# Designing a minibinder against ribosome-binding factor A

This site on bacterial ribosome-binding factor A poses a mixed chemical problem. Its strands set acidic and basic side chains beside an aromatic ring, while its helical surface runs from small polar residues to leucines and isoleucines. One 93-residue minibinder has to complement both.

Target sequence: MSRDFKRTDRISAELQKELAELIREEIKDKALGMVTVQEARVVRDLSQAKVFFTTLGASFSHQESAKHLNQVAGHLRWLLGQRMKIRTVPKLQFVYDISVEQGEHLSNLIEEAVTEKQT

Starting design: SYELLRMRIGQMNAAMIAILRAYLSGKMSMSQVIKELIRQARKIFGPDSREYKDMRAIILKYKALLAPRPSRELIIELHRELHDYLMRRLREQ

Predicted complex (target, then binder):
Amino acid sequence: MSRDFKRTDRISAELQKELAELIREEIKDKALGMVTVQEARVVRDLSQAKVFFTTLGASFSHQESAKHLNQVAGHLRWLLGQRMKIRTVPKLQFVYDISVEQGEHLSNLIEEAVTEKQT
Amino acid sequence: SYELLRMRIGQMNAAMIAILRAYLSGKMSMSQVIKELIRQARKIFGPDSREYKDMRAIILKYKALLAPRPSRELIIELHRELHDYLMRRLREQ
């Protein structure tokens, strides 16, 4: 039981690292801007992973960005198989990380509101 | 589930952005901010959720602090504390 949690955590962390590198190398669509992998979360049987991401400078909507990444998810999974030394590479599902994006926007608005007295 | 909680936190952060902007631009009073924050937290997380109950407690603490007189600083701090709560909840999962 506890070994399964530690194994999935390690695999999730390795997956996040390798995907960040692969996306930087393989994804050249300027409409996506800069893609940042925020978290990869692998299910316990390692069959699936949700990949939470954000974009910077994208012209795509959040939905369009996820659609494009999911269209190439099979290719990225195959490339992961070449890099990772695990028996089964999980299927990938990319999900735009609204929590991180909106959290950063709120933090920026709060900071701006605090500094308005100085200007 | 974790994905659902993550989505709800994003929705709440977006609601808080809209509320804070409305307050700072003079379109929403302090009293309206308090009421709207409670309404949005209840709507997004549900009345029986841990997140709604915790956020409501924070909001009511600031309502009491604001009762003597309105304070722009306290409204900003309320949003900061709610933001910090939500980000902590996300990391706990």

All structures and binding outcomes here are computed, and none is measured. The binder meets the target mainly through helices 1 and 4. Each round makes swaps in the working design, the best so far, and is compared with it.

## Round 1: Y2I+R6E+I17L+M87N

Y2I+R6E+I17L+M87N is predicted to bind far more loosely, with no reliable pose. In helix 1, binder R6 forms salt bridges with target E39 and D97, so a glutamate there plausibly brings repulsion. The other swaps cloud the blame: binder Y2 touches target E39, R41 and F52, I17 lies against the target helix, and M87 has no lasting contact.

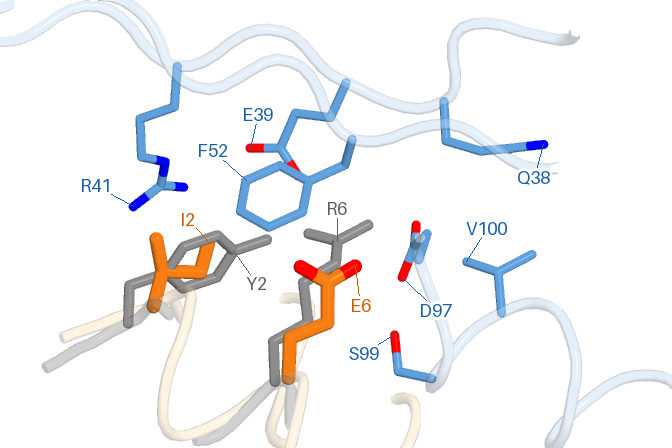
R6E and Y2I are overlaid on the earlier pose near target E39, R41, F52 and D97, with old side chains gray, new ones orange and target residues blue. Dashes in these pictures mark polar contacts in a single prediction; the text counts only contacts that most of the models share.

## Round 2: E3R+G10E

E3R+G10E makes a much worse binder in the prediction, and its placement is uncertain. Binder E3 rests against target K50 and F52, where arginine would put like charges together. Binder G10 grazes target I98, S99 and Q102, and may lack room for a side chain.

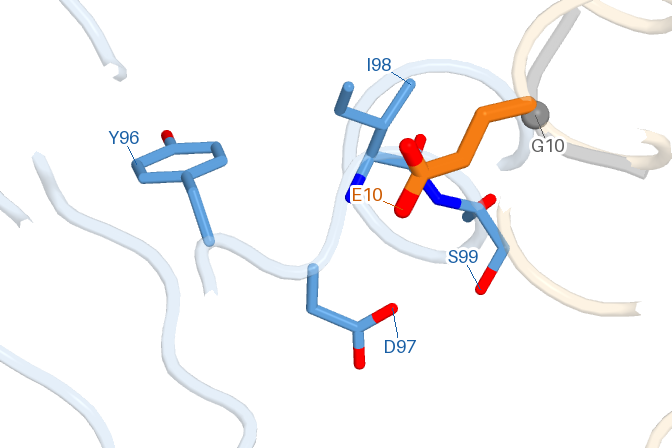
G10E is overlaid on the earlier pose beside target D97, I98 and S99.

## Round 3: E3R+R6Y

Per the model, E3R+R6Y sharply lowers affinity and leaves no dependable pose. The charge reversal near target K50 recurs, and tyrosine cannot replace the binder's salt bridges to target E39 and D97. Either could be responsible.

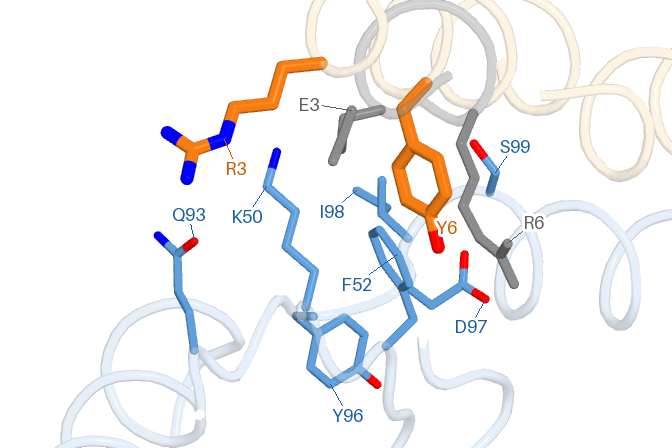
R6Y and E3R are shown near target K50, F52 and D97.

## Round 4: A18L+S31A

A18L+S31A is a loser for predicted binding, with an unresolved pose. Neither binder A18 in helix 1 nor S31 in helix 2 steadily touches the target, so contacts do not explain the loss.

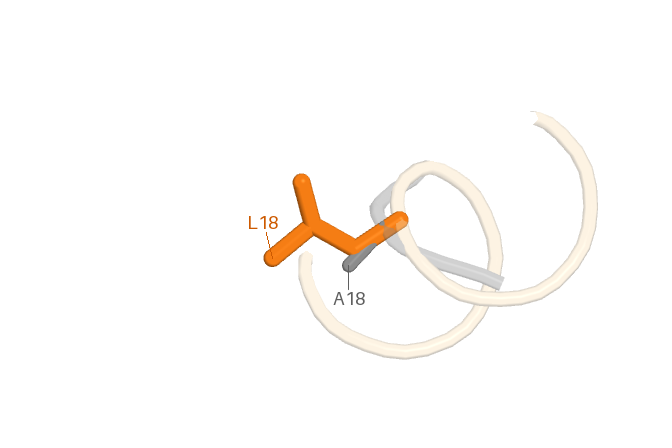
A18L is overlaid on the earlier pose, with no target residue close enough to draw.

## Round 5: N13F+L90I

N13F+L90I is predicted to bind more tightly and becomes the working design. Binder N13 touches target Q102 and G103; phenylalanine extends that reach to S99 and L106. The ring probably suits the open surface over a glycine and the nonpolar leucine nearby. In helix 4, binder I90 also sits more firmly on target S99, so the credit is not separable. Binder A14 loses contact with target Q102.

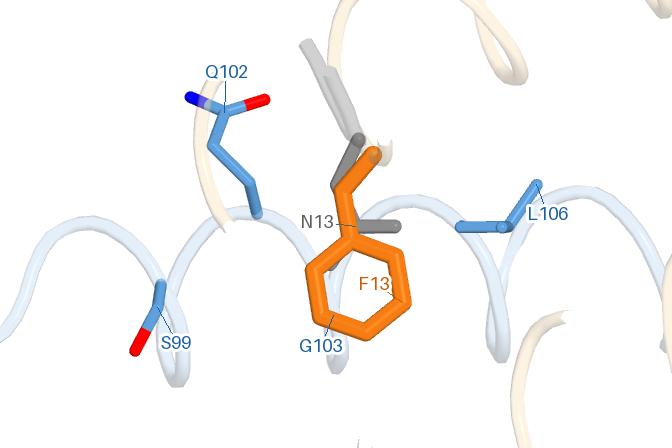
N13F is shown against target S99, Q102, G103 and L106.

## Round 6: G10H+M16F

G10H+M16F gives a far poorer predicted binder that finds no convincing pose. Histidine adds bulk where binder G10 skims target S99 and Q102, and a rigid ring replaces flexible M16 against target L106. Crowding at either spot is plausible.

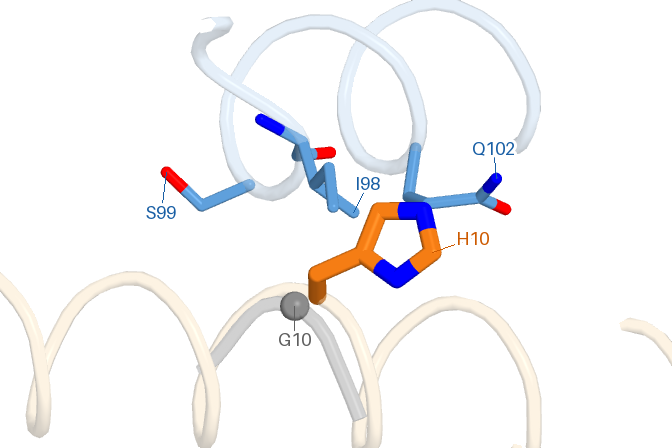
G10H is overlaid on the earlier pose near target I98, S99 and Q102.

## Round 7: I9V+L20N

The model expects I9V+L20N to lower affinity. Binder V9 meets target S99 more firmly than isoleucine does, and I17 picks up target L109. However, N20 only brushes L109, and binder L24 loses target A113. A short polar amide is probably poor cover for this hydrophobic stretch.

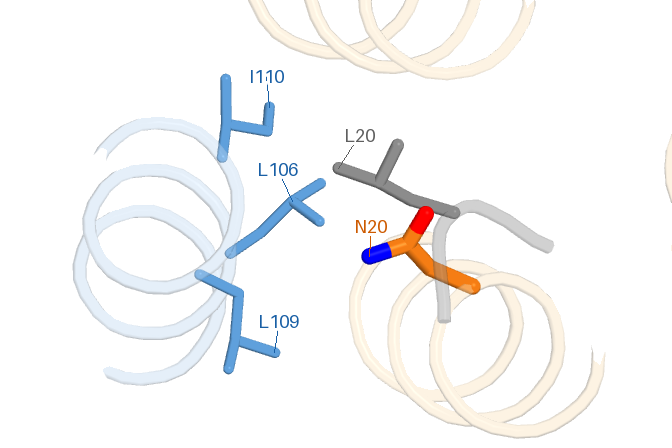
L20N is shown beside target L106, L109 and I110.

## Round 8: E3R+L20F

E3R+L20F is a heavy loser for modelled binding, with no trustworthy pose. In the working design, binder E3 forms a salt bridge with target K50, which arginine cannot keep. Phenylalanine preserves the nonpolar character of binder L20 against target L109, but its fit cannot be judged separately.

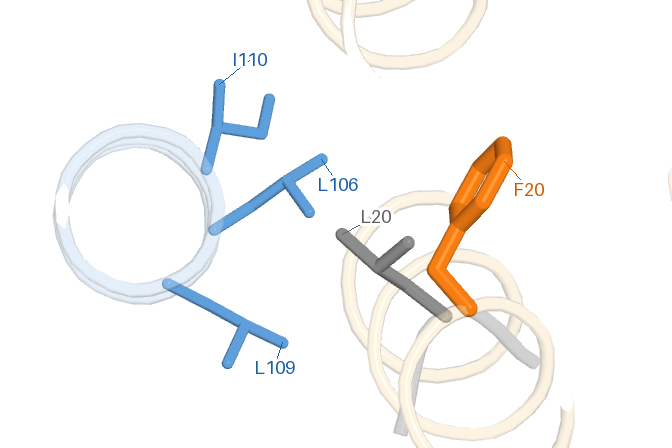
L20F is overlaid on the earlier pose beside target L106, L109 and I110.

## Round 9: Y2E+L20V

Y2E+L20V is expected to bind far more loosely, and its pose is unsettled. Glutamate removes the binder's ring from target R41 and F52 and puts an acid near E39. The shorter valine may fall short of target L109.

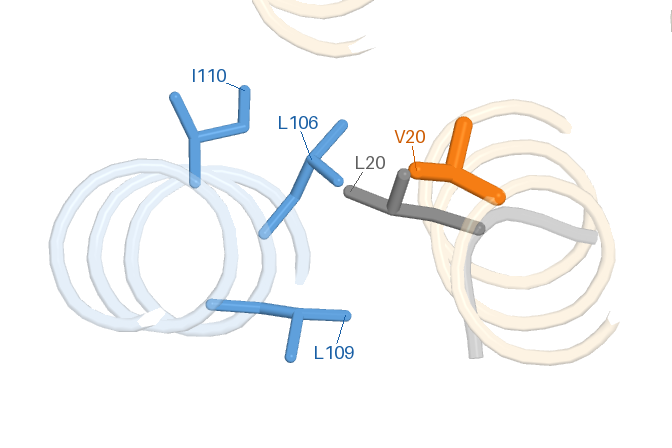
L20V is overlaid on the earlier pose near target L106, L109 and I110.

## Round 10: E3Q+A14V+L20Q+I76K

E3Q+A14V+L20Q+I76K is computed to be a much worse binder, without a reliable pose. The swaps neutralize the partner of target K50, add bulk near target Q102, and put polar groups against target L109 and A113. No single cause can be picked out.

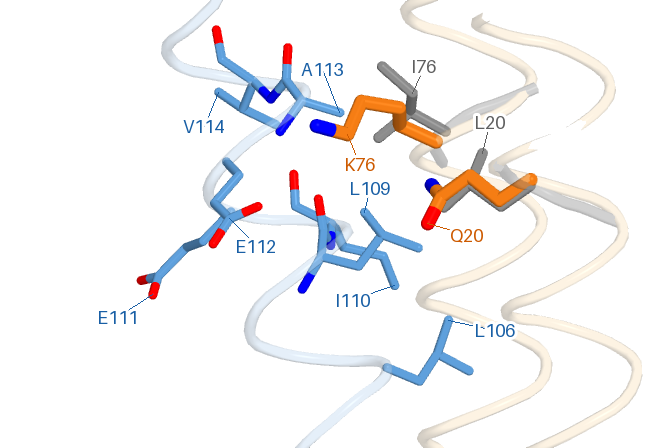
I76K and L20Q are overlaid on the earlier pose along target L109, I110 and A113.

## Round 11: I9V+I17S

Per the model, I9V+I17S boosts affinity, and both swaps are kept. Binder V9 again settles on target S99. Binder I17 lies against target H105 and L106, whereas serine only grazes them and L109. Binder E3, R6 and A14 gain contacts with target V95, D97 and Q102, respectively. Smaller side chains may let helix 1 seat better, this time with L20 intact.

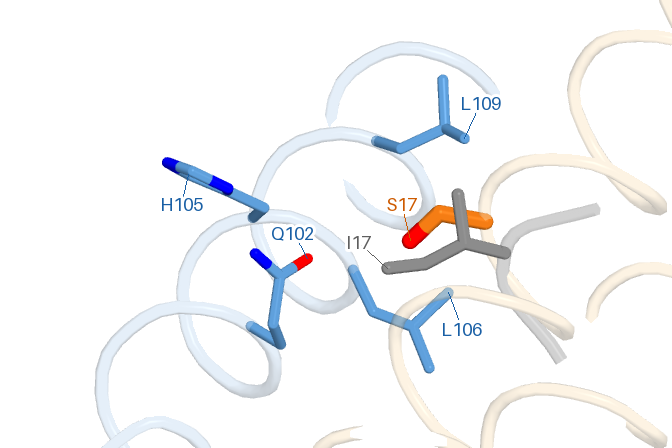
I17S is shown near target Q102, H105, L106 and L109.

## Round 12: E3L+R72Y

E3L+R72Y loses badly on predicted binding. Binder L3 keeps neither the salt bridge to target K50 nor the contact with V95. In helix 4, R72 donates a hydrogen bond to the backbone of target A113, whereas Y72 touches target K30 instead. Binder R6 and I76 also lose their packing against target D97 and A113, suggesting a shifted pose.

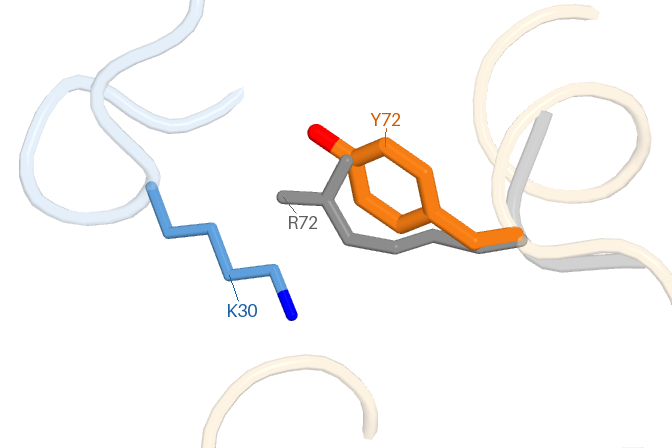
R72Y is shown near target K30, with the old binder overlaid on the new pose.

## Round 13: Y2E+R80Y

Y2E+R80Y is predicted to be far looser and cannot be placed with confidence. Binder Y2 hydrogen-bonds to target E39, which glutamate may repel. Binder R80 in helix 4 lies across target I110 and pairs with E111, and tyrosine lacks the charge for that pairing.

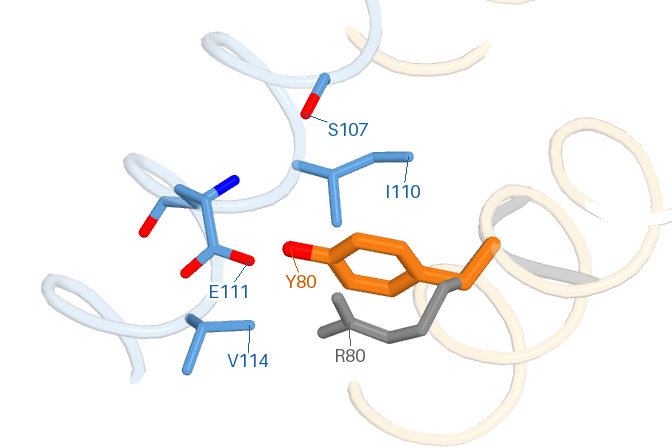
R80Y is overlaid on the earlier pose near target I110, E111 and V114.

## Round 14: Y2N+R8N+K61R+H79V

Y2N+R8N+K61R+H79V makes a better predicted binder, and all four swaps carry forward. Binder N2 retains only target R41, so tyrosine's contacts with E39 and F52 appear dispensable. Binder H79 touches target I110, while valine covers L106 too, a plausible hydrophobic gain. Binder positions 8 and 61 have no steady contact before or after. The set wins even though binder R6 nears the like-charged target R41 and A14 loses target Q102.

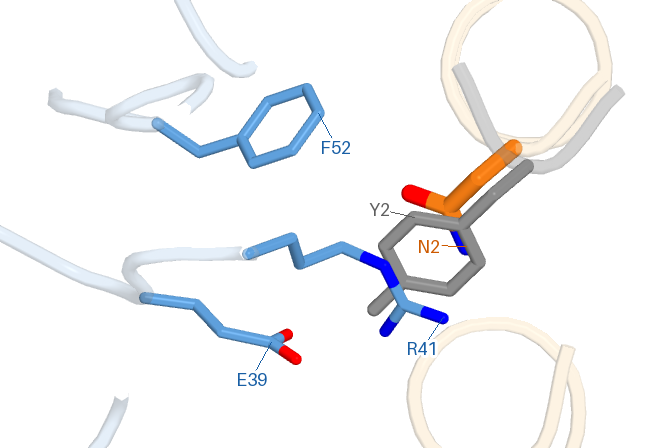
Y2N is shown beside target E39, R41 and F52.

## Round 15: A18P+R72L

The model expects A18P+R72L to raise affinity, so it becomes the working design. Binder R72 hydrogen-bonds to target A113 but sits close to positively charged K117. Leucine gives up that bond and rests against K117, probably relieving repulsion. Binder A14 regains target Q102. Proline usually strains a helix, and binder P18 has no lasting target contact, so its role is unexplained.

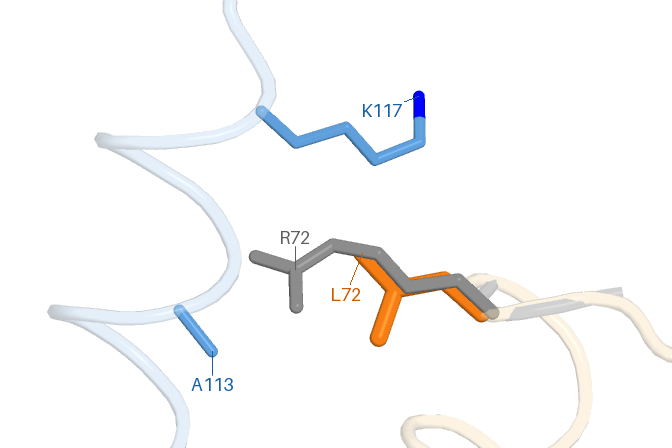
R72L is shown beside target A113 and K117.

## Round 16: L20K+R21E

L20K+R21E is a loser for computed binding. Binder L20 covers target L109 and I110, whereas lysine shifts to A113. Binder R21 leans on L109, but glutamate makes no steady contact. Binder A14 and L24 lose target Q102 and A113, and R80 loses its salt bridge to target E111. Uncovering the hydrophobic patch probably loosens its surroundings.

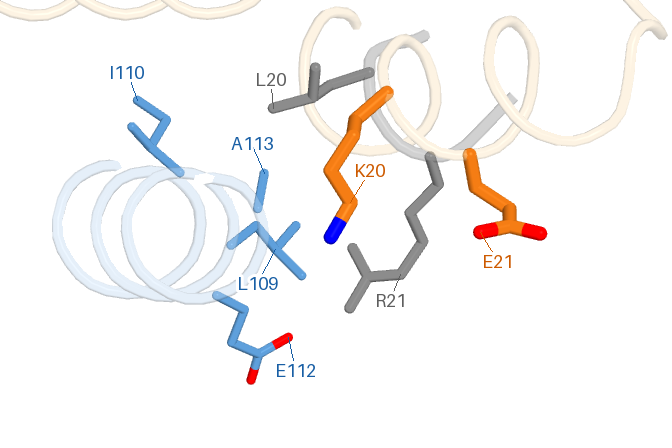
L20K and R21E are shown near target L109, I110, E112 and A113.

## Round 17: G10Y+R80Y

G10Y+R80Y is predicted to bind far more loosely, with no credible pose. A large ring replaces binder G10 close to target I98, S99 and Q102, and the partner of target E111 is removed again. Crowding, lost charge or both could account for it.

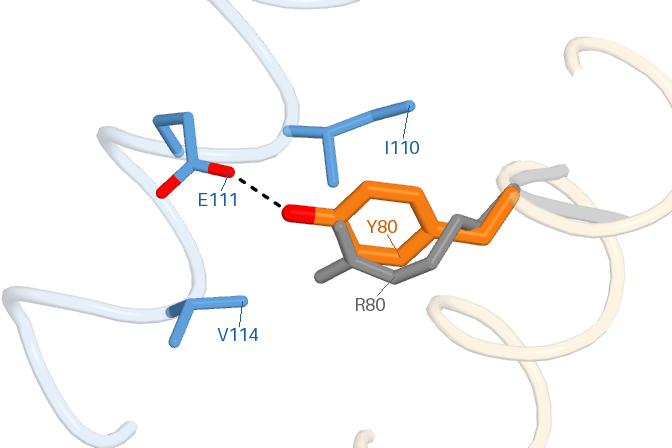
R80Y is shown near target I110, E111 and V114.

## Round 18: R6A+R80T

R6A+R80T gives a much worse modelled binder with an uncertain pose. Alanine cannot pair with target E39 and D97 or reach F52, and threonine cannot form a salt bridge with target E111. Losing charge pairs on both binder helices is the likely cause.

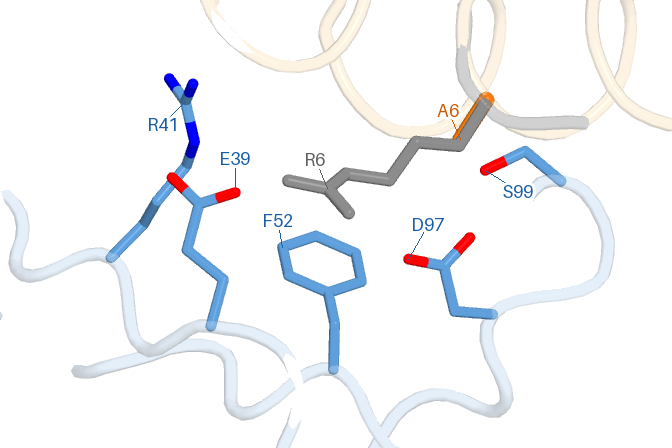
R6A is overlaid on the earlier pose near target E39, R41, F52 and D97.

## The resulting design

The overall best comes from round 15 and carries Y2N+R8N+I9V+N13F+I17S+A18P+K61R+R72L+H79V+L90I. It is predicted to bind far better than the starting design, with a confidently modelled interface.

Final sequence: SNELLRMNVGQMFAAMSPILRAYLSGKMSMSQVIKELIRQARKIFGPDSREYKDMRAIILRYKALLAPRPSLELIIELVRELHDYLMRRIREQ

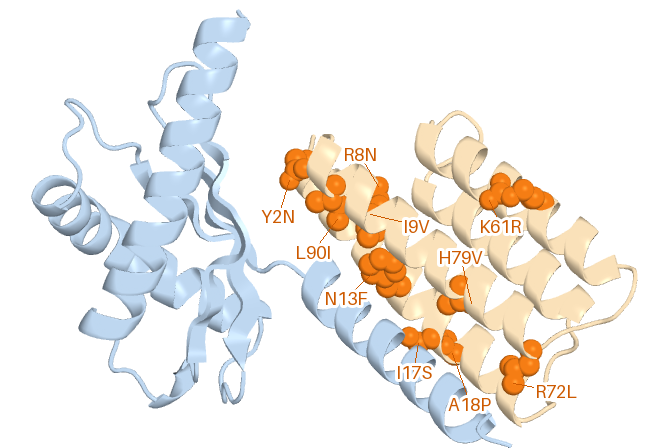
The whole final complex shows the target in pale blue, the binder in pale orange and side chains that differ from the start as orange spheres.

## What this target wants

The predictions favor a nonpolar center with matched charges at its edges. Because swaps always come in groups, each preference is an inference.

The favored charges are an acid at binder position 3 for target K50, arginine at 6 for target E39 and D97, and arginine at 80 for target E111. Near target K117, the best design has leucine at 72 and a salt bridge from binder E73.

Along the target helix, the predictions favor an aromatic ring at binder 13 over target G103 and L106, leucine at 20 against L109 and I110, and valine at 79 against L106 and I110. Binder M16, L24, I76 and H83 complete that cover. Small residues suit binder positions 9 and 17, and asparagine can serve at 2.

The predictions argue against replacing binder E3, R6, G10, L20 or R80, since every variant that does so fares worse. In particular, they disfavor added bulk at 10, an acid at 2 or 6, and polar side chains at 20 facing the target's hydrophobic patch.